The target was CheW, a chemotaxis protein from a Syntrophomonadaceae bacterium, and the sequence used may be just one domain of it. The site was a patch of strands and adjoining loops, where exposed hydrophobic side chains lay among charged ones. The binder was a nanobody. All structures here were computed, and every gain or loss in binding was a prediction, with nothing measured.

Target sequence: MDNIQVVAFRLGESTFAVDIMKVKEILKTQPVTKLPVSDLSLLGVIKVRGKIVPVVDSRAKLGIENTDMTDNSRLLLVEKAGTTVGMLVDEVTEVMTINQEQIEKAEDIGVSIENTGCIVGVAKIEDKLMTFLDTDLLL

Starting nanobody: EVQLVESGGGLVQPGGSLRLSCAASGGTISGFAVGWFRQAPGKEREFVAAIDSFLGVTAYADSVKGRFTISADNSKNTAYLQMNSLKPEDTAVYYCAKQYGLRWLDWGQGTLVTVSS

Backbone model:
């Protein structure tokens, strides 16, 4: 009864998921116009249908070793506080429907959320470990 | 490519304990989730437990929760499966593997655990 759709994606070799209702669209990567800022996770901006969209490196936000973009890299356009932010990910693996009961909340399984405050839960989906993120806390 | 080598299997009586090791080379275990699987004769391979030591997250199959504990020692580049309160139903060849996206890769060759009187 409590099914949700999620976008599963890879950062480094780890698998993450976000609620599809937070994702406005998924784009192939495009050249990013770099900005002279001190925030290492901000890659710069892109233009999408005439609008300027900031691009954030999700790997840097989570402390995952950065690698160069590849043909598999994608931009997840997500909404944050009424604006659109592009989330750079290493690969979008699947859009899937899961039962919310399969998600064990971080506080219920003894995982310290102090290490990564944006982790909201973990699930075993078809024998795979999947870590659920809150994009509002991540971005 | 990562090479994973399991060890620690053996014969144990019901109610006993064993600790399995999954030693990695060619990659750092904190860079990926490590999983343990098992396959009993005549059955399909089944998930047992997984850990991503960088993120501090774990998952277990329902059949082993409360009895098995997965952990990692990054200084030894090794993941462990502590198996307590073993039952004859736990008899299987145990494999470790690396998770890459939604796939399990780089399977080890396995270590046999036999739980019998």
């Amino acid at each position: 009864m409590d099914n949700i759709q999620v976008v599963a994606f890879r950062l480094g070799e780890s698998t993450f998921a976000v609620d599809i209702m937070k994702v406005k669209e998924i784009l192939k990567t495009q050249p990013v116009t770099k900005l002279p800022v001190s925030d290492l996770s901000l890659l710069g901006v892109i233009k999408v249908r005439g609008k300027i969209v900031p691009v954030v490196d999700s790997r840097a936000k989570l402390g995952i070793e950065n690698t160069d973009m590849t043909d598999n890299s994608r931009l997840l356009l997500v909404e944050k506080a009424g604006t659109t932010v592009g989330m750079l990910v290493d690969e979008v693996t699947e859009v899937m429907t899961i039962n919310q009961e399969q998600i064990e909340k971080a506080e219920d399984i003894g995982v310290s959320i102090e290490n990564t405050g944006c982790i909201v839960g973990v699930a075993k989906i078809e024998d795979k470990l999947m870590t659920f993120l809150d994009t509002d806390l991540l971005l | 490519e990562v090479q994973l080598v399991e060890s620690g299997g053996g014969l144990v009586q019901p109610g006993g304990s064993l600790r399995l090791s999954c030693a990695a080379s060619g990659g750092t275990i904190s860079g990926f989730a490590v999983g343990w699987f098992r396959q009993a004769p005549g059955k399909e391979r089944e998930f047992v437990a997984a850990i991503d030591s960088f993120l501090g997250v774990t998952a277990y199959a329902d059949s082993v929760k409360g009895r098995f504990t997965i952990s990692a020692d990054n200084s030894k580049n090794t993941a462990y499966l502590q198996m307590n309160s073993l039952k004859p139903e736990d008899t299987a060849v145990y494999y470790c593997a690396k998770q890459y996206g939604l796939r399990w890769l780089d399977w080890g060759q396995g270590t046999l655990v036999t739980v019998s009187s």

Residues are numbered sequentially along each chain, without an antibody numbering scheme. In the starting model, the nanobody's CDR3 loop lay against target residues Arg10, Glu13, Thr15 and Asp127 to Leu129, while CDR2 reached Ser14 and hydrophobic residues including Phe16 and Ile64. Each round made one substitution in the incumbent, the best design so far, and compared the two.

The first round put lysine in place of Asp52 in CDR2, and the modelled interface deteriorated. The aspartate had hydrogen-bonded to the target's Ser14, whereas the variant could not be placed on the target reliably. A long, positive side chain was probably a poor replacement for a short hydrogen-bond acceptor.

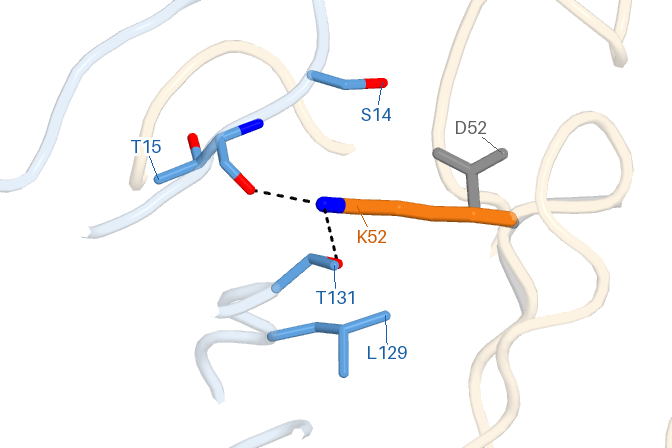
Lysine in place of Asp52 near target Ser14, Thr15 and Leu129, with the old side chain gray, the new one orange and target residues blue. These views use one predicted model apiece and draw its polar contacts as dashes; the text counts only contacts that most of the models share.

With arginine in place of Lys98 in CDR3, the nanobody was predicted to bind more weakly. The lysine had formed a salt bridge with target Glu13. Arginine kept the charge but left the binding geometry uncertain, so the size and shape of the charged group may have mattered too.

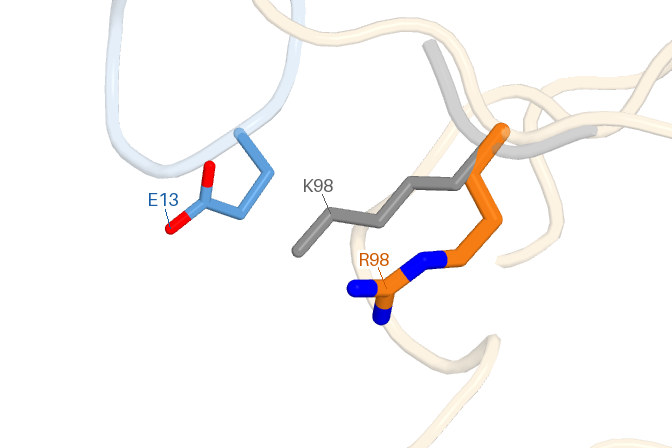
Arginine in place of Lys98, beside target Glu13.

Serine in place of Asp52 made the modelled interface deteriorate, and no dependable arrangement emerged. Serine can form hydrogen bonds, but it is shorter than aspartate and uncharged. Together with the lysine result, this suggested that target Ser14 was best served by the carboxylate.

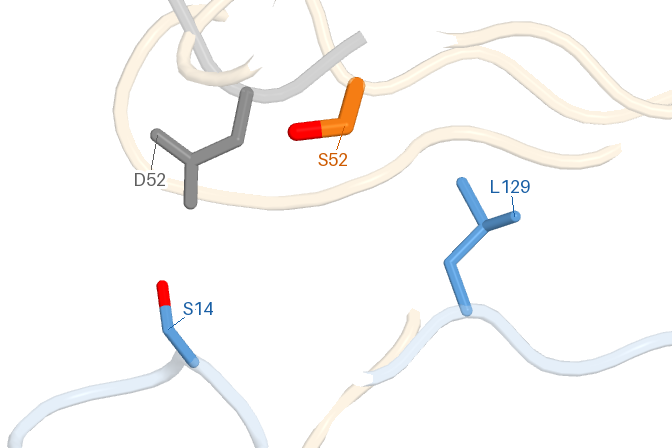
Serine in place of Asp52, with target Ser14 and Leu129.

Aspartate in place of Tyr100 in CDR3 was predicted to bind far more weakly. The tyrosine had hydrogen-bonded to target Arg10 and rested against both Arg10 and Glu13. An acid might seem a natural partner for arginine, but the variant found no convincing fit, perhaps because aspartate was too short to cover those residues.

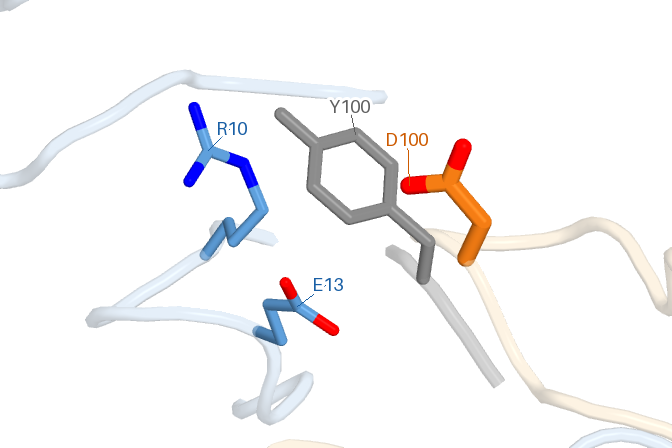
Aspartate in place of Tyr100, near target Arg10 and Glu13.

The next round tried tryptophan in place of Gln99 in CDR3, and the modelled interface deteriorated sharply. The glutamine had lain against target Lys128 and Leu129 and hydrogen-bonded to the Leu129 backbone. The variant's position was unresolved, plausibly because a rigid ring could not reproduce that bond.

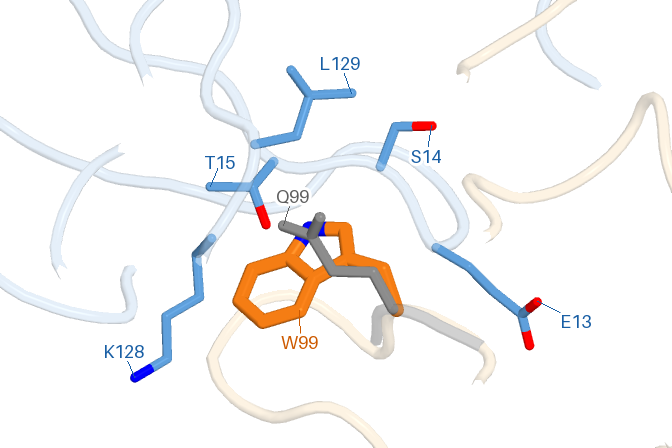
Tryptophan in place of Gln99, overlaid on the earlier design's pose, with target Glu13, Ser14, Thr15, Lys128 and Leu129.

With arginine in place of Gly31 in CDR1, the modelled interface improved. The glycine had only grazed target Glu13, while the arginine reached out to form a salt bridge with target Glu65. The gain likely came from adding a charge pair where there had been little to lose. This design became the incumbent.

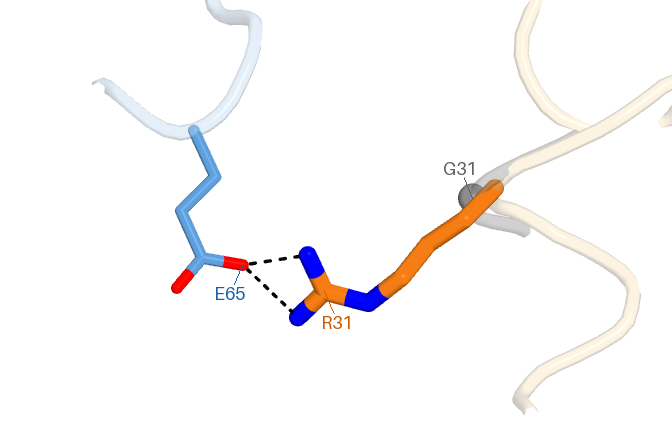
Arginine in place of Gly31, with target Glu65.

Next door, arginine in place of Phe32 was predicted to bind much more weakly. The phenylalanine had leaned on target Glu13, and the variant had no trustworthy placement. Although Glu13 offered an opposite charge, the ring's packing, or its support of the nanobody's loops, was apparently worth more.

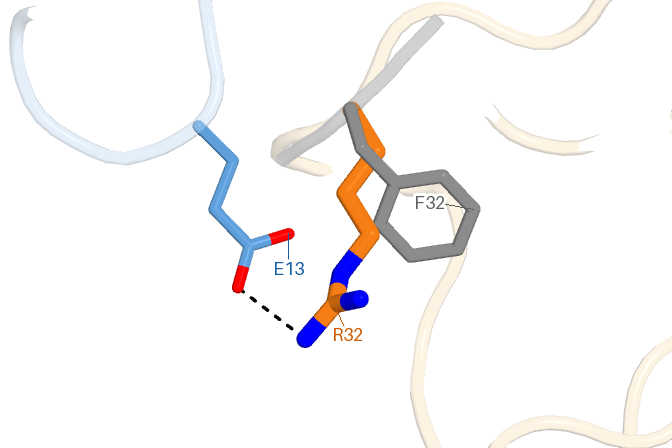
Arginine in place of Phe32, beside target Glu13.

Leucine in place of Phe54 in CDR2 left the modelled interface essentially unchanged, and the incumbent stayed. In the incumbent, the phenylalanine touched target Ile64 and Ile113, and its backbone hydrogen-bonded to Ser112. Leucine settled against Gly63 and Ile64 instead, which suggested that the aromatic ring was dispensable.

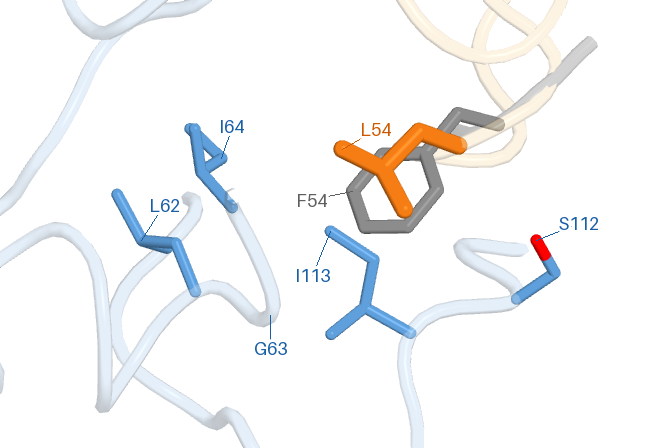
Leucine in place of Phe54, among target Leu62, Gly63, Ile64, Ser112 and Ile113.

Asparagine in place of Tyr100 caused the modelled interface to deteriorate greatly, leaving the complex poorly defined. Because asparagine is neutral, aspartate's charge could not be the whole explanation for the earlier result. Both residues probably lacked the reach to lie against target Arg10 and Glu13.

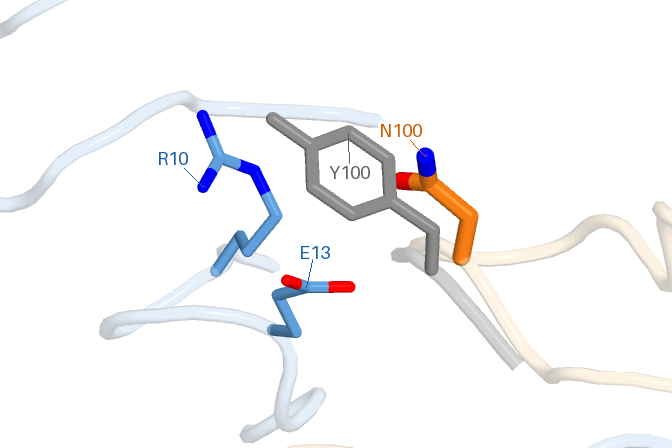
Asparagine in place of Tyr100, near target Arg10 and Glu13.

Given tryptophan in place of Leu102 in CDR3, the nanobody was predicted to bind more tightly. Leucine had touched target Thr93, Glu94, Lys128 and Met130. Tryptophan gave up Glu94, kept the others and extended to Thr15, Met96 and Ile125, while the nanobody's Gly101 regained a backbone hydrogen bond with target Glu13 seen in the starting model. The broad ring seemed to fill this partly hydrophobic surface better. The new incumbent carried Arg31 and Trp102.

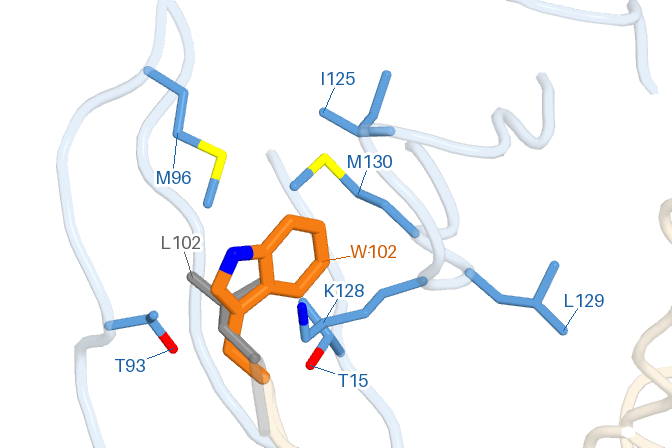
Tryptophan in place of Leu102, among target Thr15, Thr93, Met96, Ile125, Lys128, Leu129 and Met130.

Tryptophan in place of Leu55 in CDR2 made the modelled interface deteriorate severely. The leucine had made a backbone hydrogen bond with target Ser112 in the incumbent, and had nestled against Phe16 and Ile119 in the starting model. The variant could not be positioned with confidence. Crowding was a possible cause, though the contacts did not establish it.

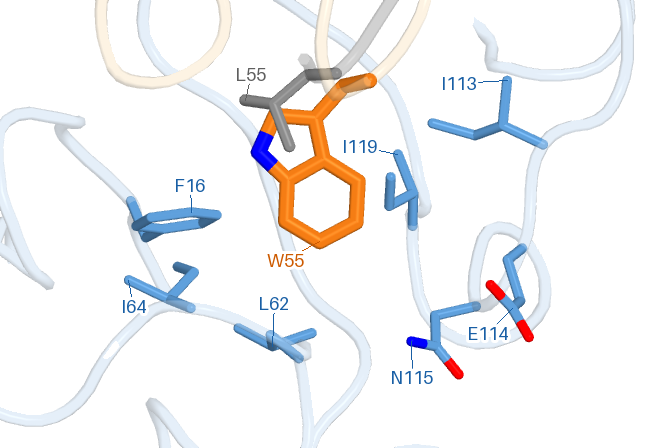
Tryptophan in place of Leu55, with target Phe16, Leu62, Ile64, Ile113 and Ile119.

With aspartate in place of Leu105 in CDR3, predicted binding stayed about the same. Neither side chain made lasting contact with the target, which probably explained why so different a residue mattered so little. The incumbent kept its leucine.

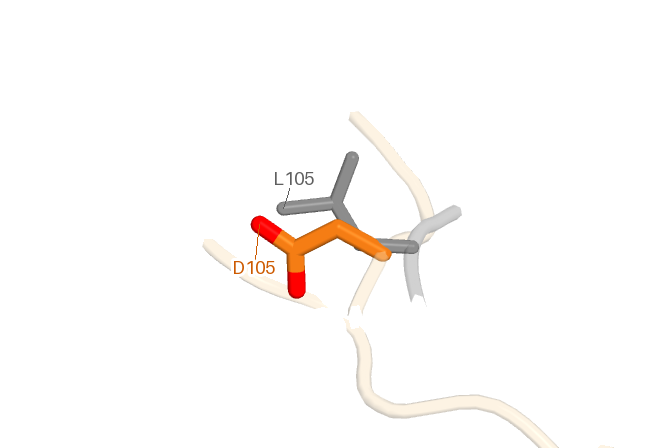
Aspartate in place of Leu105, with no target residue close enough to draw.

Glycine in place of Trp102 was predicted to bind far more weakly. All the ring's packing vanished, leaving this position only a backbone hydrogen bond to target Thr15. The nanobody's Gly101 also lost its bonds to Glu13 and Thr15, and Ala59 came away from target Lys124. New links from Lys65 to target Glu104 and from Gln99 to target Thr15 did not compensate. The order of glycine, leucine and tryptophan suggested that position 102 rewarded bulk.

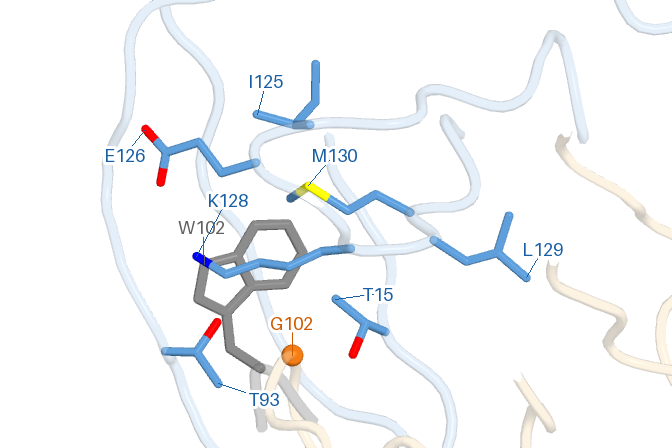
Glycine in place of Trp102, with target Thr15, Thr93, Ile125, Lys128 and Met130.

The modelled interface deteriorated steeply with methionine in place of Gln99, and the variant had no settled orientation. Methionine is close to glutamine in size and might have packed against target Lys128, but it has no amide to bond with the Leu129 backbone. That pointed to the hydrogen bond as the likely requirement.

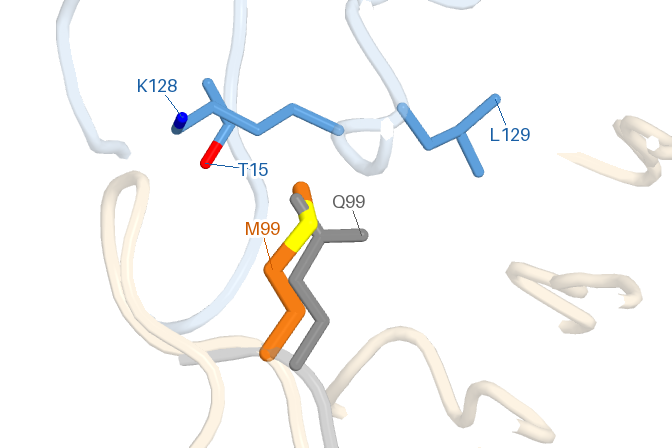
Methionine in place of Gln99, near target Thr15, Lys128 and Leu129.

Arginine in place of Tyr100 left predicted binding roughly level, so the incumbent stood. The hydrogen bond to target Arg10 was lost and like charges came close together. However, the arginine still lay along Arg10 and formed a salt bridge with Glu13, against which the nanobody's Lys98 now also packed. These effects may have cancelled, and the result fitted a need for a long side chain here.

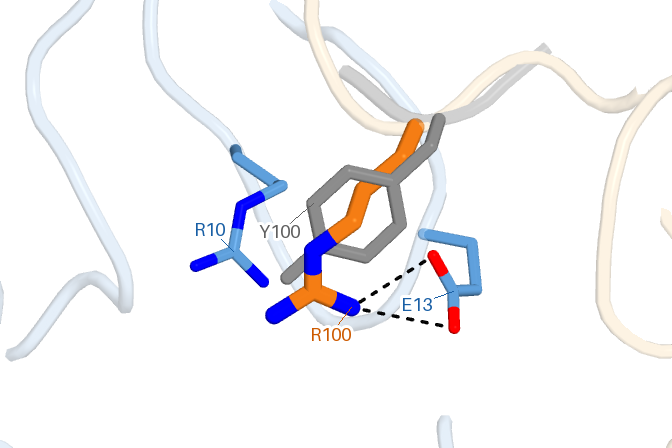
Arginine in place of Tyr100, beside target Arg10 and Glu13.

With asparagine in place of Phe54, the modelled interface improved greatly. The ring's contact with target Ile64 gave way to a hydrogen bond to the backbone of target Leu62. Elsewhere, the nanobody's Leu55 packed against target Ile119, Lys65 paired with Glu104, and Trp102 hydrogen-bonded to Glu126, although Ala59 lost touch with Lys124. Since leucine had made little difference, the polar bond and the accompanying adjustments were the likelier explanation than smaller size alone. This design became the incumbent.

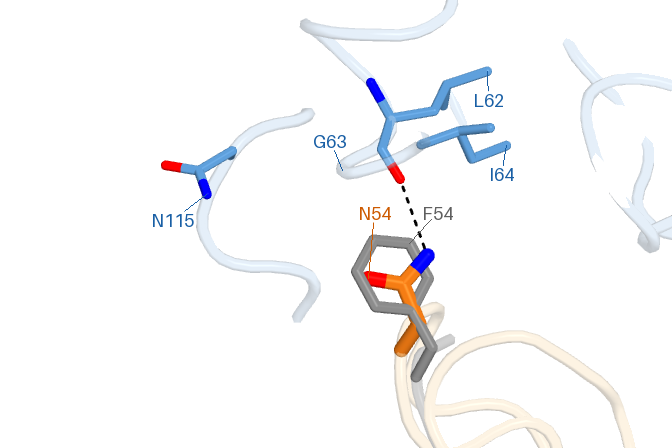
Asparagine in place of Phe54, with target Leu62, Gly63, Ile64 and Asn115.

Isoleucine in place of Gln99 was predicted to bind much more weakly, with no credible model of the complex. The glutamine had again been lying against target Lys128 and Leu129 and bonding to the Leu129 backbone. Like tryptophan and methionine, the branched, nonpolar isoleucine presumably could not stand in for its amide.

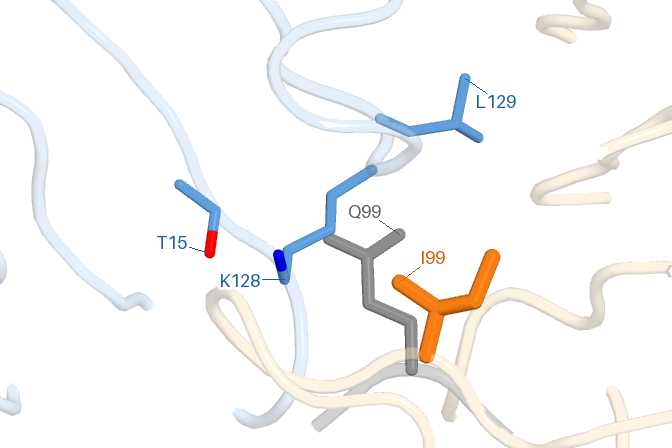
Isoleucine in place of Gln99, overlaid on the earlier design's pose, with target Thr15, Lys128 and Leu129.

The best design overall had arginine in place of Gly31, asparagine in place of Phe54 and tryptophan in place of Leu102. It was predicted to bind far more tightly than the starting nanobody, and its interface was modelled with confidence.

Final nanobody: EVQLVESGGGLVQPGGSLRLSCAASGGTISRFAVGWFRQAPGKEREFVAAIDSNLGVTAYADSVKGRFTISADNSKNTAYLQMNSLKPEDTAVYYCAKQYGWRWLDWGQGTLVTVSS

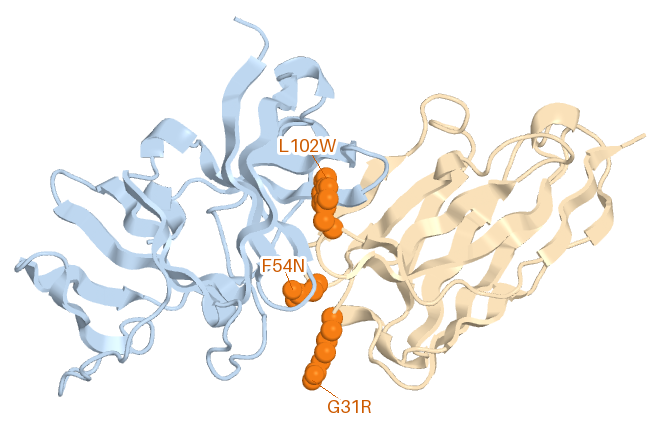
The final complex, with the target pale blue, the nanobody pale orange and the side chains that differ from the start as orange spheres.

For this target, the predictions favored an interface centered on CDR3. That meant lysine at 98 for target Glu13, glutamine at 99 for the Leu129 backbone, a long side chain such as tyrosine or arginine at 100 across Arg10 and Glu13, and a large aromatic at 102 over Met96, Ile125 and Met130. Around this core they favored arginine at 31 for target Glu65, phenylalanine at 32 against Glu13, aspartate at 52 for Ser14, asparagine at 54 for the Leu62 backbone, and leucine at 55 against Phe16 and Ile119.

The predictions argued against hydrophobic replacements at 99, short side chains at 100, glycine at 102, tryptophan at 55, and lysine or serine at 52. They also discouraged choosing a residue for its charge alone: arginine helped at 31, where it added a salt bridge, but hurt at 32 and 98, where it displaced a residue already in contact with target Glu13.